# Nanobody design against an archaeal lipoate–protein ligase family protein

A lone cysteine, the only one in the target sequence, sits on a helix beside a phenylalanine and several acidic residues. This helix and a neighboring strand formed the site for a 112-residue nanobody. The target is an archaeal lipoate–protein ligase family protein, or possibly one domain of it.

Target sequence: MEARSGSSEEGSLKETVYKVEGGKTIRPRLWVEGDRIRKVEIYGDFFMYPEEAVFDLECALTGTLTGEVGRRVEAFFSERGDVKIMGANPADFTRAILKAIGEKSG

Starting nanobody: EVQLVESGGGLVQAGGSLRLSCVASGIISKYAVMAWYRQPPGNERDWVATIAPSATNYADSVKGRFTVSRDNAKNTLYLQMNSLEPEDTATYYCWDIRRDIWGQGTLVTVSS

Folding the sequences together gives this model.
Amino acid sequence: MEARSGSSEEGSLKETVYKVEGGKTIRPRLWVEGDRIRKVEIYGDFFMYPEEAVFDLECALTGTLTGEVGRRVEAFFSERGDVKIMGANPADFTRAILKAIGEKSG
Amino acid sequence: EVQLVESGGGLVQAGGSLRLSCVASGIISKYAVMAWYRQPPGNERDWVATIAPSATNYADSVKGRFTVSRDNAKNTLYLQMNSLEPEDTATYYCWDIRRDIWGQGTLVTVSS
């Protein structure tokens, strides 16, 4: 079994541009080590208020298993009913992130 | 130029507590996402905790025992470690994620 972390030192950057139908774009940048997200940055031309909420979402996703992304994103927005989004829906963030990981998820 | 300096490490018996500090030499944005990582002897660096403006997140192995917090007036990040176990033995590092700045680390040794 050679499920060695092929990118052992710093993880590899995974990123994509995800276009929301009828909306804006989400541009996640992820550094994944093994099956765990080490670092995530979320860009795009969507609107999210309060402005710090996107950083709180990045925090919620840091250090989590790639298989748990959907649950973590849903939990974040469920717990943060104060967060307003325009140009995207919560599920679009999950899709964008999984798309970036799935580019070469391994 | 922001620099991060960790302190508070040392030798402690199992079951004990330590509070680590990470002092920044300059202003840290109120929007900063900061983290604690640790590297056990002979092992890879592991994520411990992350803090953002209104959120914290913890590795399963430390939930309920460790608490990350910050004092913006002092440009300082804290890690309160309770109920320490020998497996918590590691060098602990503070990280400013977006600036990609790491501290030099502080060693924590937990003895039985």

All structures and binding outcomes here came from computed models of the complex, not from measurements. Numbering runs sequentially along each chain and follows no antibody scheme.

At the start, the binder's CDR1 lay against target Phe55, CDR2 covered the helix around Asp56 and Cys59, and CDR3 reached Lys39, Tyr43 and Glu58. Each candidate carried two binder substitutions and was compared with the parent sequence, the best design up to that point.

## Candidate 1

The binder received Tyr31Val and Ser54Leu, and the predicted outcome was a decline in binding. In CDR1, Tyr31 had hydrogen-bonded to target Glu51 and rested against Glu51, Glu52 and Phe55; the shorter valine reached only Phe55. In CDR2, Leu54 kept the backbone hydrogen bond to target Asp56 and added contact with Arg80, evidently without enough benefit. The parent stayed.

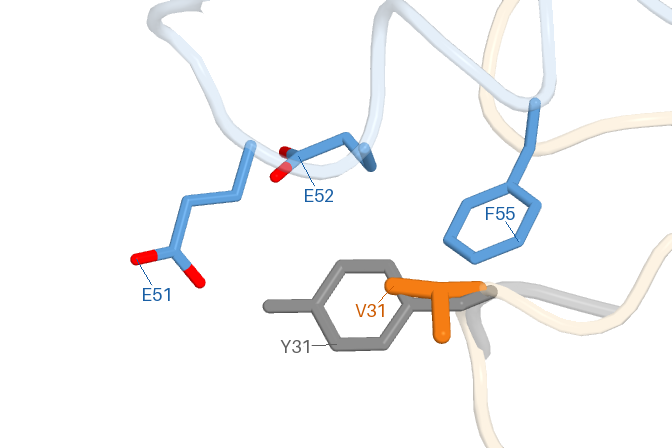
Tyr31Val beside target Glu51, Glu52 and Phe55, with the old side chain in gray, the new one in orange and target residues in blue. These views use one predicted model apiece and draw its polar contacts as dashes; the description keeps to bonds found in a majority of the models.

## Candidate 2

With Tyr31Met and Arg98Ser, the modeled grip on the target loosened greatly. No reliable pose emerged, so only the old contacts offered clues. Arg98, in CDR3, had formed a salt bridge with target Glu58, hydrogen-bonded to Tyr43 and leaned on Phe55. Serine lacks that charge and reach, a plausible cost, although methionine also removed the ring at 31.

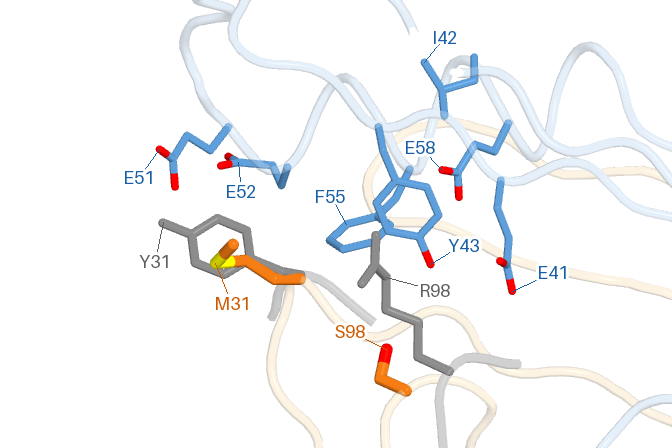
Tyr31Met and Arg98Ser with target Tyr43, Glu51, Phe55 and Glu58.

## Candidate 3

Tyr31Trp with Val33Ile pushed predicted binding downward. Tryptophan still covered target Glu52 and Phe55 but lost Glu51. Ile33, also in CDR1, retained valine's contact with target Phe55 and extended to Glu58. Extra bulk near the helix had bought no advantage.

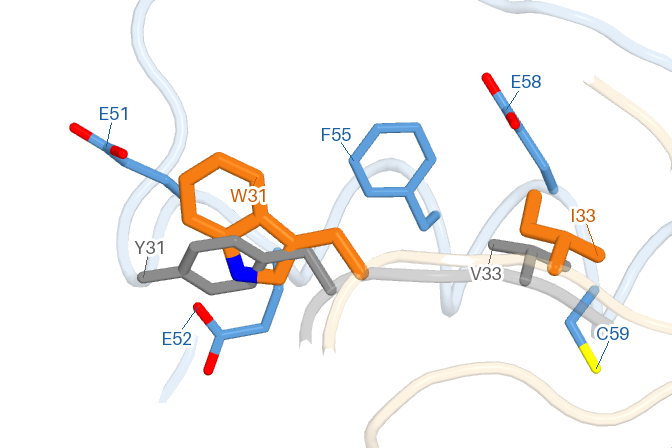
Tyr31Trp and Val33Ile near target Glu51, Glu52, Phe55 and Glu58.

## Candidate 4

For Tyr31Gln with Ala52Pro, predicted affinity was severely compromised. The complex could not be modeled with confidence. Ala52, in CDR2, had sat against target Asp56 and Cys59, where proline may have crowded the helix or distorted the loop. Glutamine's share of the loss could not be separated.

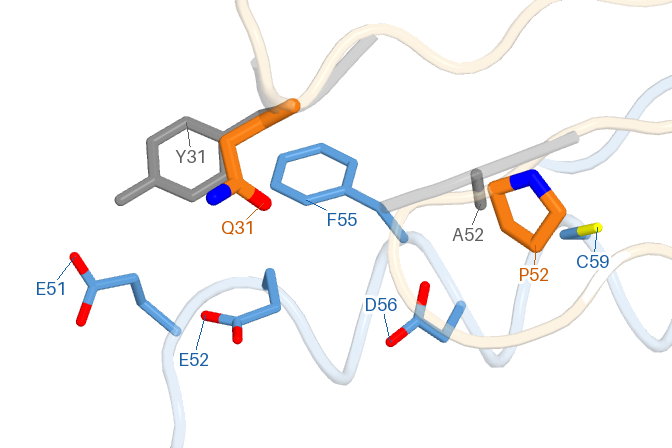
Tyr31Gln and Ala52Pro, overlaid on the parent's pose, with target Glu51, Phe55, Asp56 and Cys59.

## Candidate 5

When Thr50Leu and Ala55Asn were applied, binding was expected to weaken sharply. Both original CDR2 residues had touched target Cys59, and Ala55 had also met Asp56. The larger replacements may not have fitted so close to the helix, but there was no dependable pose in which to check.

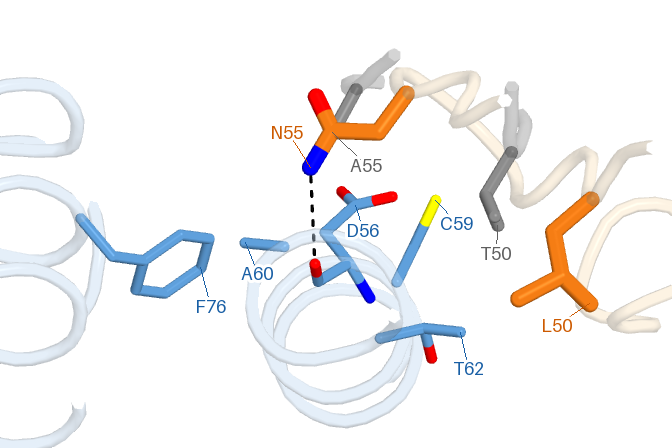
Thr50Leu and Ala55Asn around target Asp56, Cys59, Ala60 and Thr62.

## Candidate 6

Tyr31Asn and Val33Ile were introduced, and computed binding declined. Asparagine kept target Phe55 but gave up Glu51 and Glu52, while isoleucine again touched Phe55 and Glu58. Either the reduced coverage at 31 or the added bulk at 33 could have been responsible.

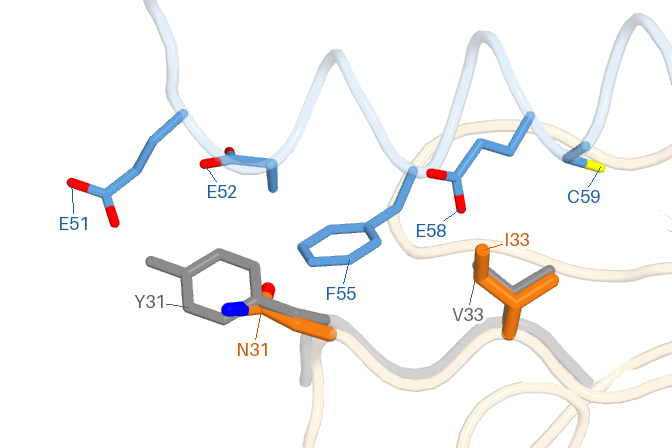
Tyr31Asn and Val33Ile beside target Glu51, Glu52, Phe55 and Glu58.

## Candidate 7

The predicted hold of the Val33Ile, Ile97Lys variant loosened. In CDR3, Ile97 had lain against target Lys39 and bonded to it through the backbone. Lysine traded this for a salt bridge with target Glu58 and a hydrogen bond to the Val40 backbone, while Ile33 reached Glu58 as before. Binder Ser54 and Ala55 gained bonds to target Asp56, though Ala55 left Cys59.

New polar contacts thus did not guarantee progress. Ile33 had now accompanied three declines, which cast suspicion on it without isolating it. The starting sequence remained the parent.

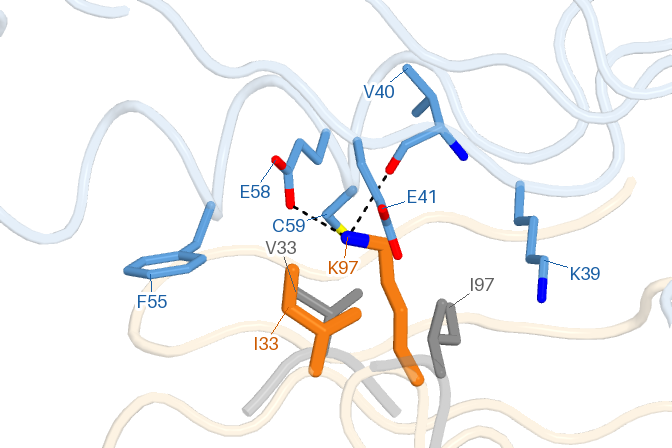
Val33Ile and Ile97Lys with target Lys39, Val40, Phe55 and Glu58.

## Candidate 8

Tyr31Phe with Ala52Gly drove predicted binding strongly upward. Phenylalanine lost the hydrogen bond to target Glu51 but still covered Glu51, Glu52 and Phe55. Glycine only grazed target Asp56 and Cys59, yet other binder residues gained contacts: Val33 with target Cys59, Thr50 with Thr62, and Pro53 with Phe55.

Removing alanine's methyl group may have let the loops settle against the helix, although neither substitution was tested alone. Both were carried into the new parent sequence.

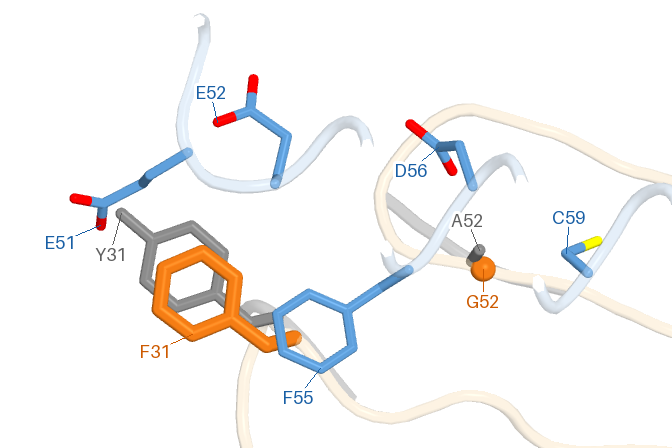
Tyr31Phe and Ala52Gly against target Glu51, Glu52, Phe55, Asp56 and Cys59.

## Candidate 9

Predicted affinity for Gly52Leu with Ile97Val was heavily compromised. No trustworthy pose was found. Leucine put a large side chain where glycine had skimmed target Asp56 and Cys59, so crowding seemed likely. Valine may also have offered target Lys39 less surface. The parent was kept.

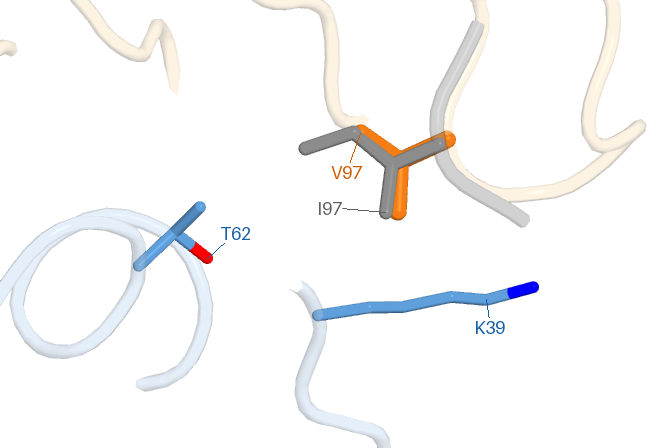
Ile97Val, overlaid on the parent's pose, with target Lys39 and Thr62.

## Candidate 10

With Pro53Trp and Ala55Arg in place, the interaction was expected to weaken greatly. Pro53 had nestled against target Glu52, Phe55 and Asp56, and Ala55 against Asp56 and Cys59. Arginine might seem suited to this acidic surface, but the variant could not be placed reliably. Two bulky residues probably overfilled the space under CDR2.

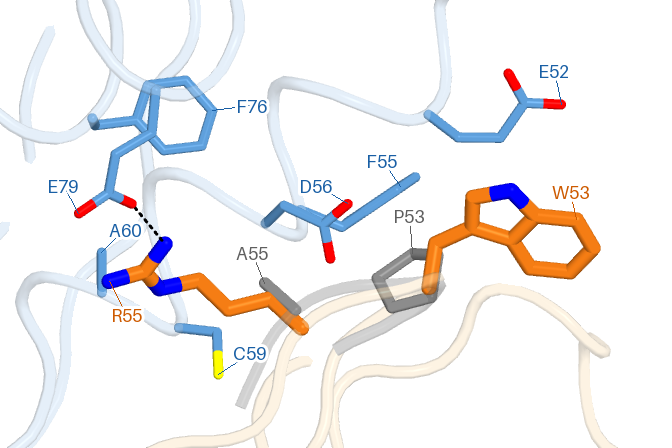
Pro53Trp and Ala55Arg near target Glu52, Phe55, Asp56 and Cys59.

## Candidate 11

The next changes were Phe31Ile and Ser54Tyr, and the modeled result was a decline. Isoleucine held target Glu52 and Phe55 but lost Glu51. Tyr54 gained contact with target Glu52 and kept the backbone bond to Asp56, but lost the hydrogen bond made by serine's side chain. A short hydroxyl-bearing residue may have suited that carboxylate better.

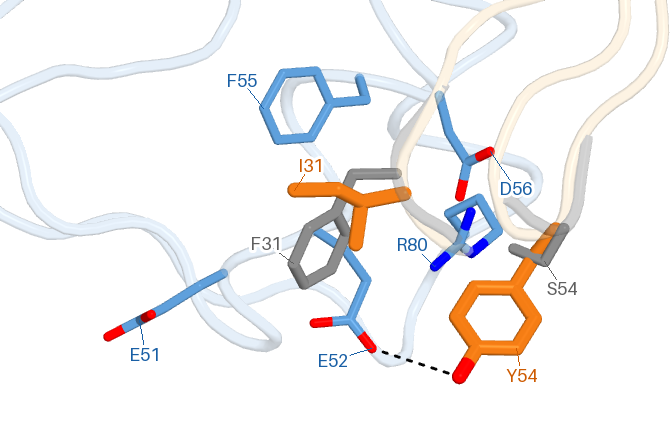
Phe31Ile and Ser54Tyr with target Glu51, Glu52, Phe55 and Asp56.

## Candidate 12

Under Pro53Ile and Asn57Gln, the computed grip slackened drastically. Asn57, in CDR2, had hydrogen-bonded to the target backbone at Cys59, Ala60 and Thr62, and to Arg72. Such bonds demand precise geometry, which glutamine's extra methylene could have spoiled. Losing proline's rigidity may also have mattered; the pose was too uncertain to tell.

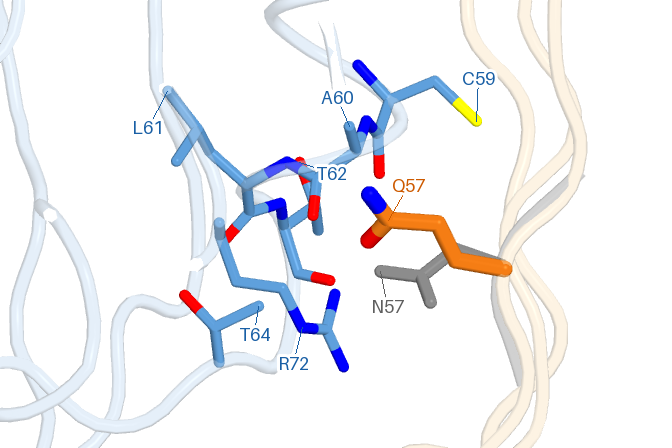
Asn57Gln, overlaid on the parent's pose, with target Cys59, Ala60, Thr62 and Arg72.

## Candidate 13

Gly52Ala with Asn57Leu sent predicted binding steeply downward. No credible pose was obtained. Leucine resembles asparagine in size, but its side chain cannot hydrogen-bond to the target backbone around Cys59. Since the starting design had bound in the model with Ala52, the missing amide was the likelier cause of the lost pose, though the restored methyl may have contributed.

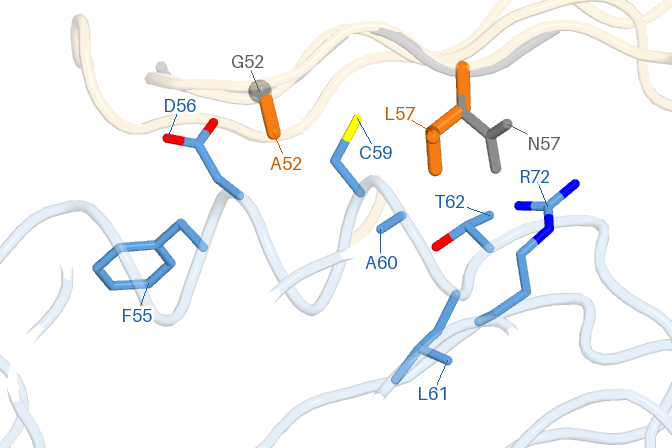
Gly52Ala and Asn57Leu, overlaid on the parent's pose, with target Asp56, Cys59, Ala60 and Thr62.

## Candidate 14

For Phe31Tyr with Ile97Phe, predicted affinity improved. Tyrosine recovered the hydrogen bond to target Glu51 and kept the surrounding contacts. Phe97 preserved the backbone bond to target Lys39 and lay against that residue, whose long aliphatic stem can suit an aromatic ring. Framework Trp102 also gained contact with target Gly6. Either substitution could have helped, and both entered the parent sequence.

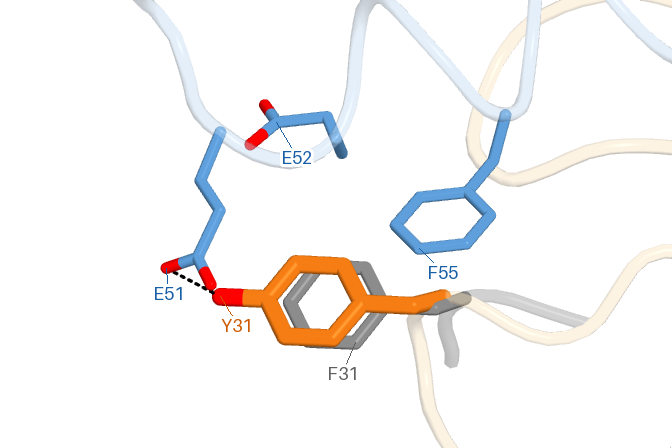
Phe31Tyr beside target Glu51, Glu52 and Phe55.

## Candidate 15

When Tyr31Asp and Asp100Asn were applied, binding was expected to strengthen. Asp31 retained only target Phe55, so its contacts did not explain the gain. In CDR3, Asn100 exchanged a salt bridge with target Lys39 for hydrogen bonds to Lys39 and Glu10. A neutral amide can serve both partners, whereas aspartate would tend to repel the glutamate.

Framework Arg45 also gained contact with target Glu9 and a backbone bond to Arg38, and binder Thr50 bonded to target Thr62. The pair became part of the parent sequence, showing that a favorable prediction did not require a ring at 31.

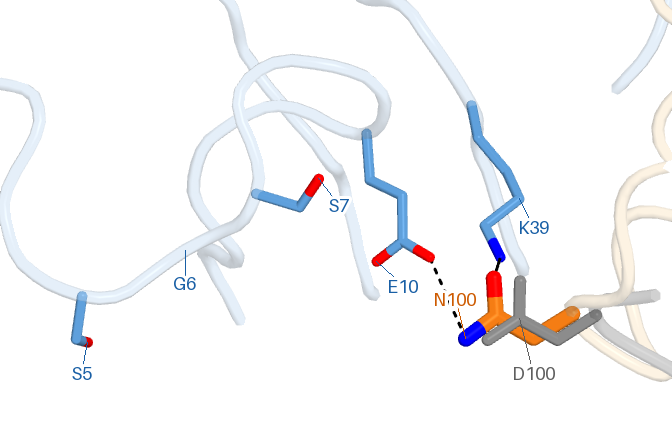
Asp100Asn with target Glu10 and Lys39.

## Candidate 16

Ser54Gly and Arg98Asn were introduced, and the prediction was a large decline. The model gave no secure pose. In the parent, Arg98 had lain along target Glu41, Tyr43 and Phe55, bonded to the Ile42 backbone and paired with Glu58. Short, neutral asparagine was unlikely to span strand and helix in this way, and glycine removed the hydroxyl facing target Asp56.

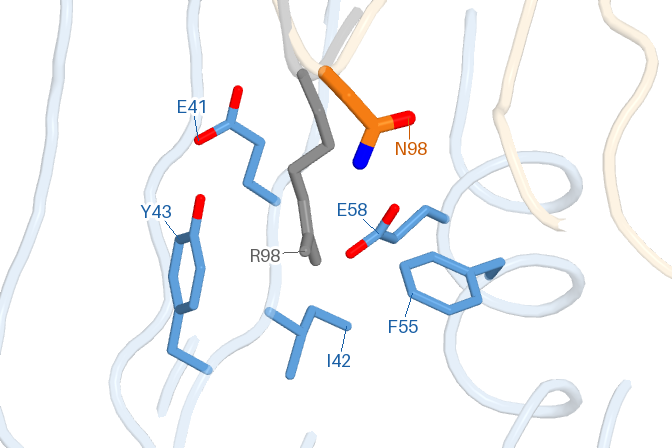
Arg98Asn, overlaid on the parent's pose, with target Glu41, Ile42, Tyr43, Phe55 and Glu58.

## Candidate 17

The modeled grip of the Asp31Gly, Arg98Phe variant loosened markedly. Its placement was again unreliable. Glycine left no side chain for target Phe55, while Phe98 offered bulk but no charge for Glu58. Every Arg98 replacement had lost the pose, suggesting a need for both length and positive charge, though each came with another substitution.

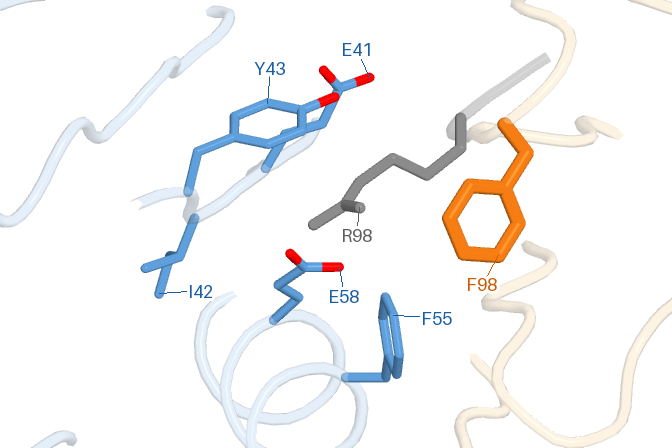
Arg98Phe, overlaid on the parent's pose, with target Ile42, Tyr43, Phe55 and Glu58.

## Candidate 18

Ile51Met with Pro53His moved predicted binding downward. Position 51, in CDR2, only brushed target Cys59 before and after. His53 kept target Glu52 and made a backbone bond to Asp56, but lost proline's packing against Phe55 and Asp56. Binder Arg98 gained a bond to target Tyr43, while binder Val33 left Cys59. A poorer fit on the helix was the likely cost, and the parent stood.

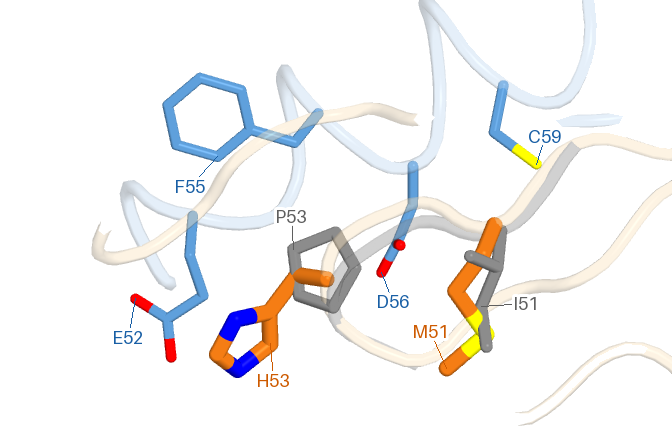
Ile51Met and Pro53His near target Glu52, Phe55, Asp56 and Cys59.

## The resulting design

Candidate 15 was the best overall. It differed from the start by Tyr31Asp, Ala52Gly, Ile97Phe and Asp100Asn, and was predicted to bind far better, with a confidently modeled interface.

Final nanobody: EVQLVESGGGLVQAGGSLRLSCVASGIISKDAVMAWYRQPPGNERDWVATIGPSATNYADSVKGRFTVSRDNAKNTLYLQMNSLEPEDTATYYCWDFRRNIWGQGTLVTVSS

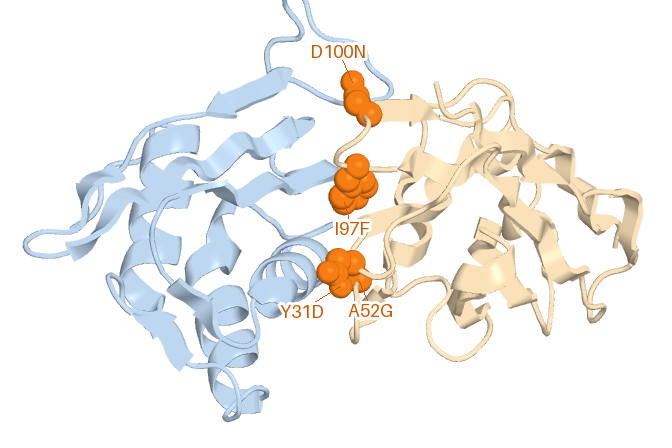
The final complex, with the target in pale blue, the binder in pale orange and side chains that differ from the start as orange spheres.

## What the predictions favored

Because substitutions came in pairs, preferences at single positions remained inferences. On the target helix around Phe55, Asp56 and Cys59, the predictions favored compact binder residues: Val33, Thr50, Gly52, Pro53 and Ala55. Short polar side chains supplied hydrogen bonds, Ser54 to target Asp56 and Asn57 to the target backbone at Cys59, Ala60 and Thr62.

In CDR3, they favored long, positive Arg98 between target Tyr43, Phe55 and Glu58, a hydrophobic residue such as Phe97 against Lys39, and neutral Asn100 between Glu10 and Lys39. Framework Tyr37, Arg45, Trp47 and Trp102, together with CDR3 Trp95, extended the interface over target Glu9, Arg38, Thr62 and their neighbors. None was varied.

Binder position 31 followed no simple rule: tyrosine, phenylalanine and aspartate all appeared in improved candidates, each touching target Phe55. The clearest things to avoid, according to the predictions, were enlarging the CDR2 residues that faced the helix, changing the length or polarity of Asn57, and removing Arg98.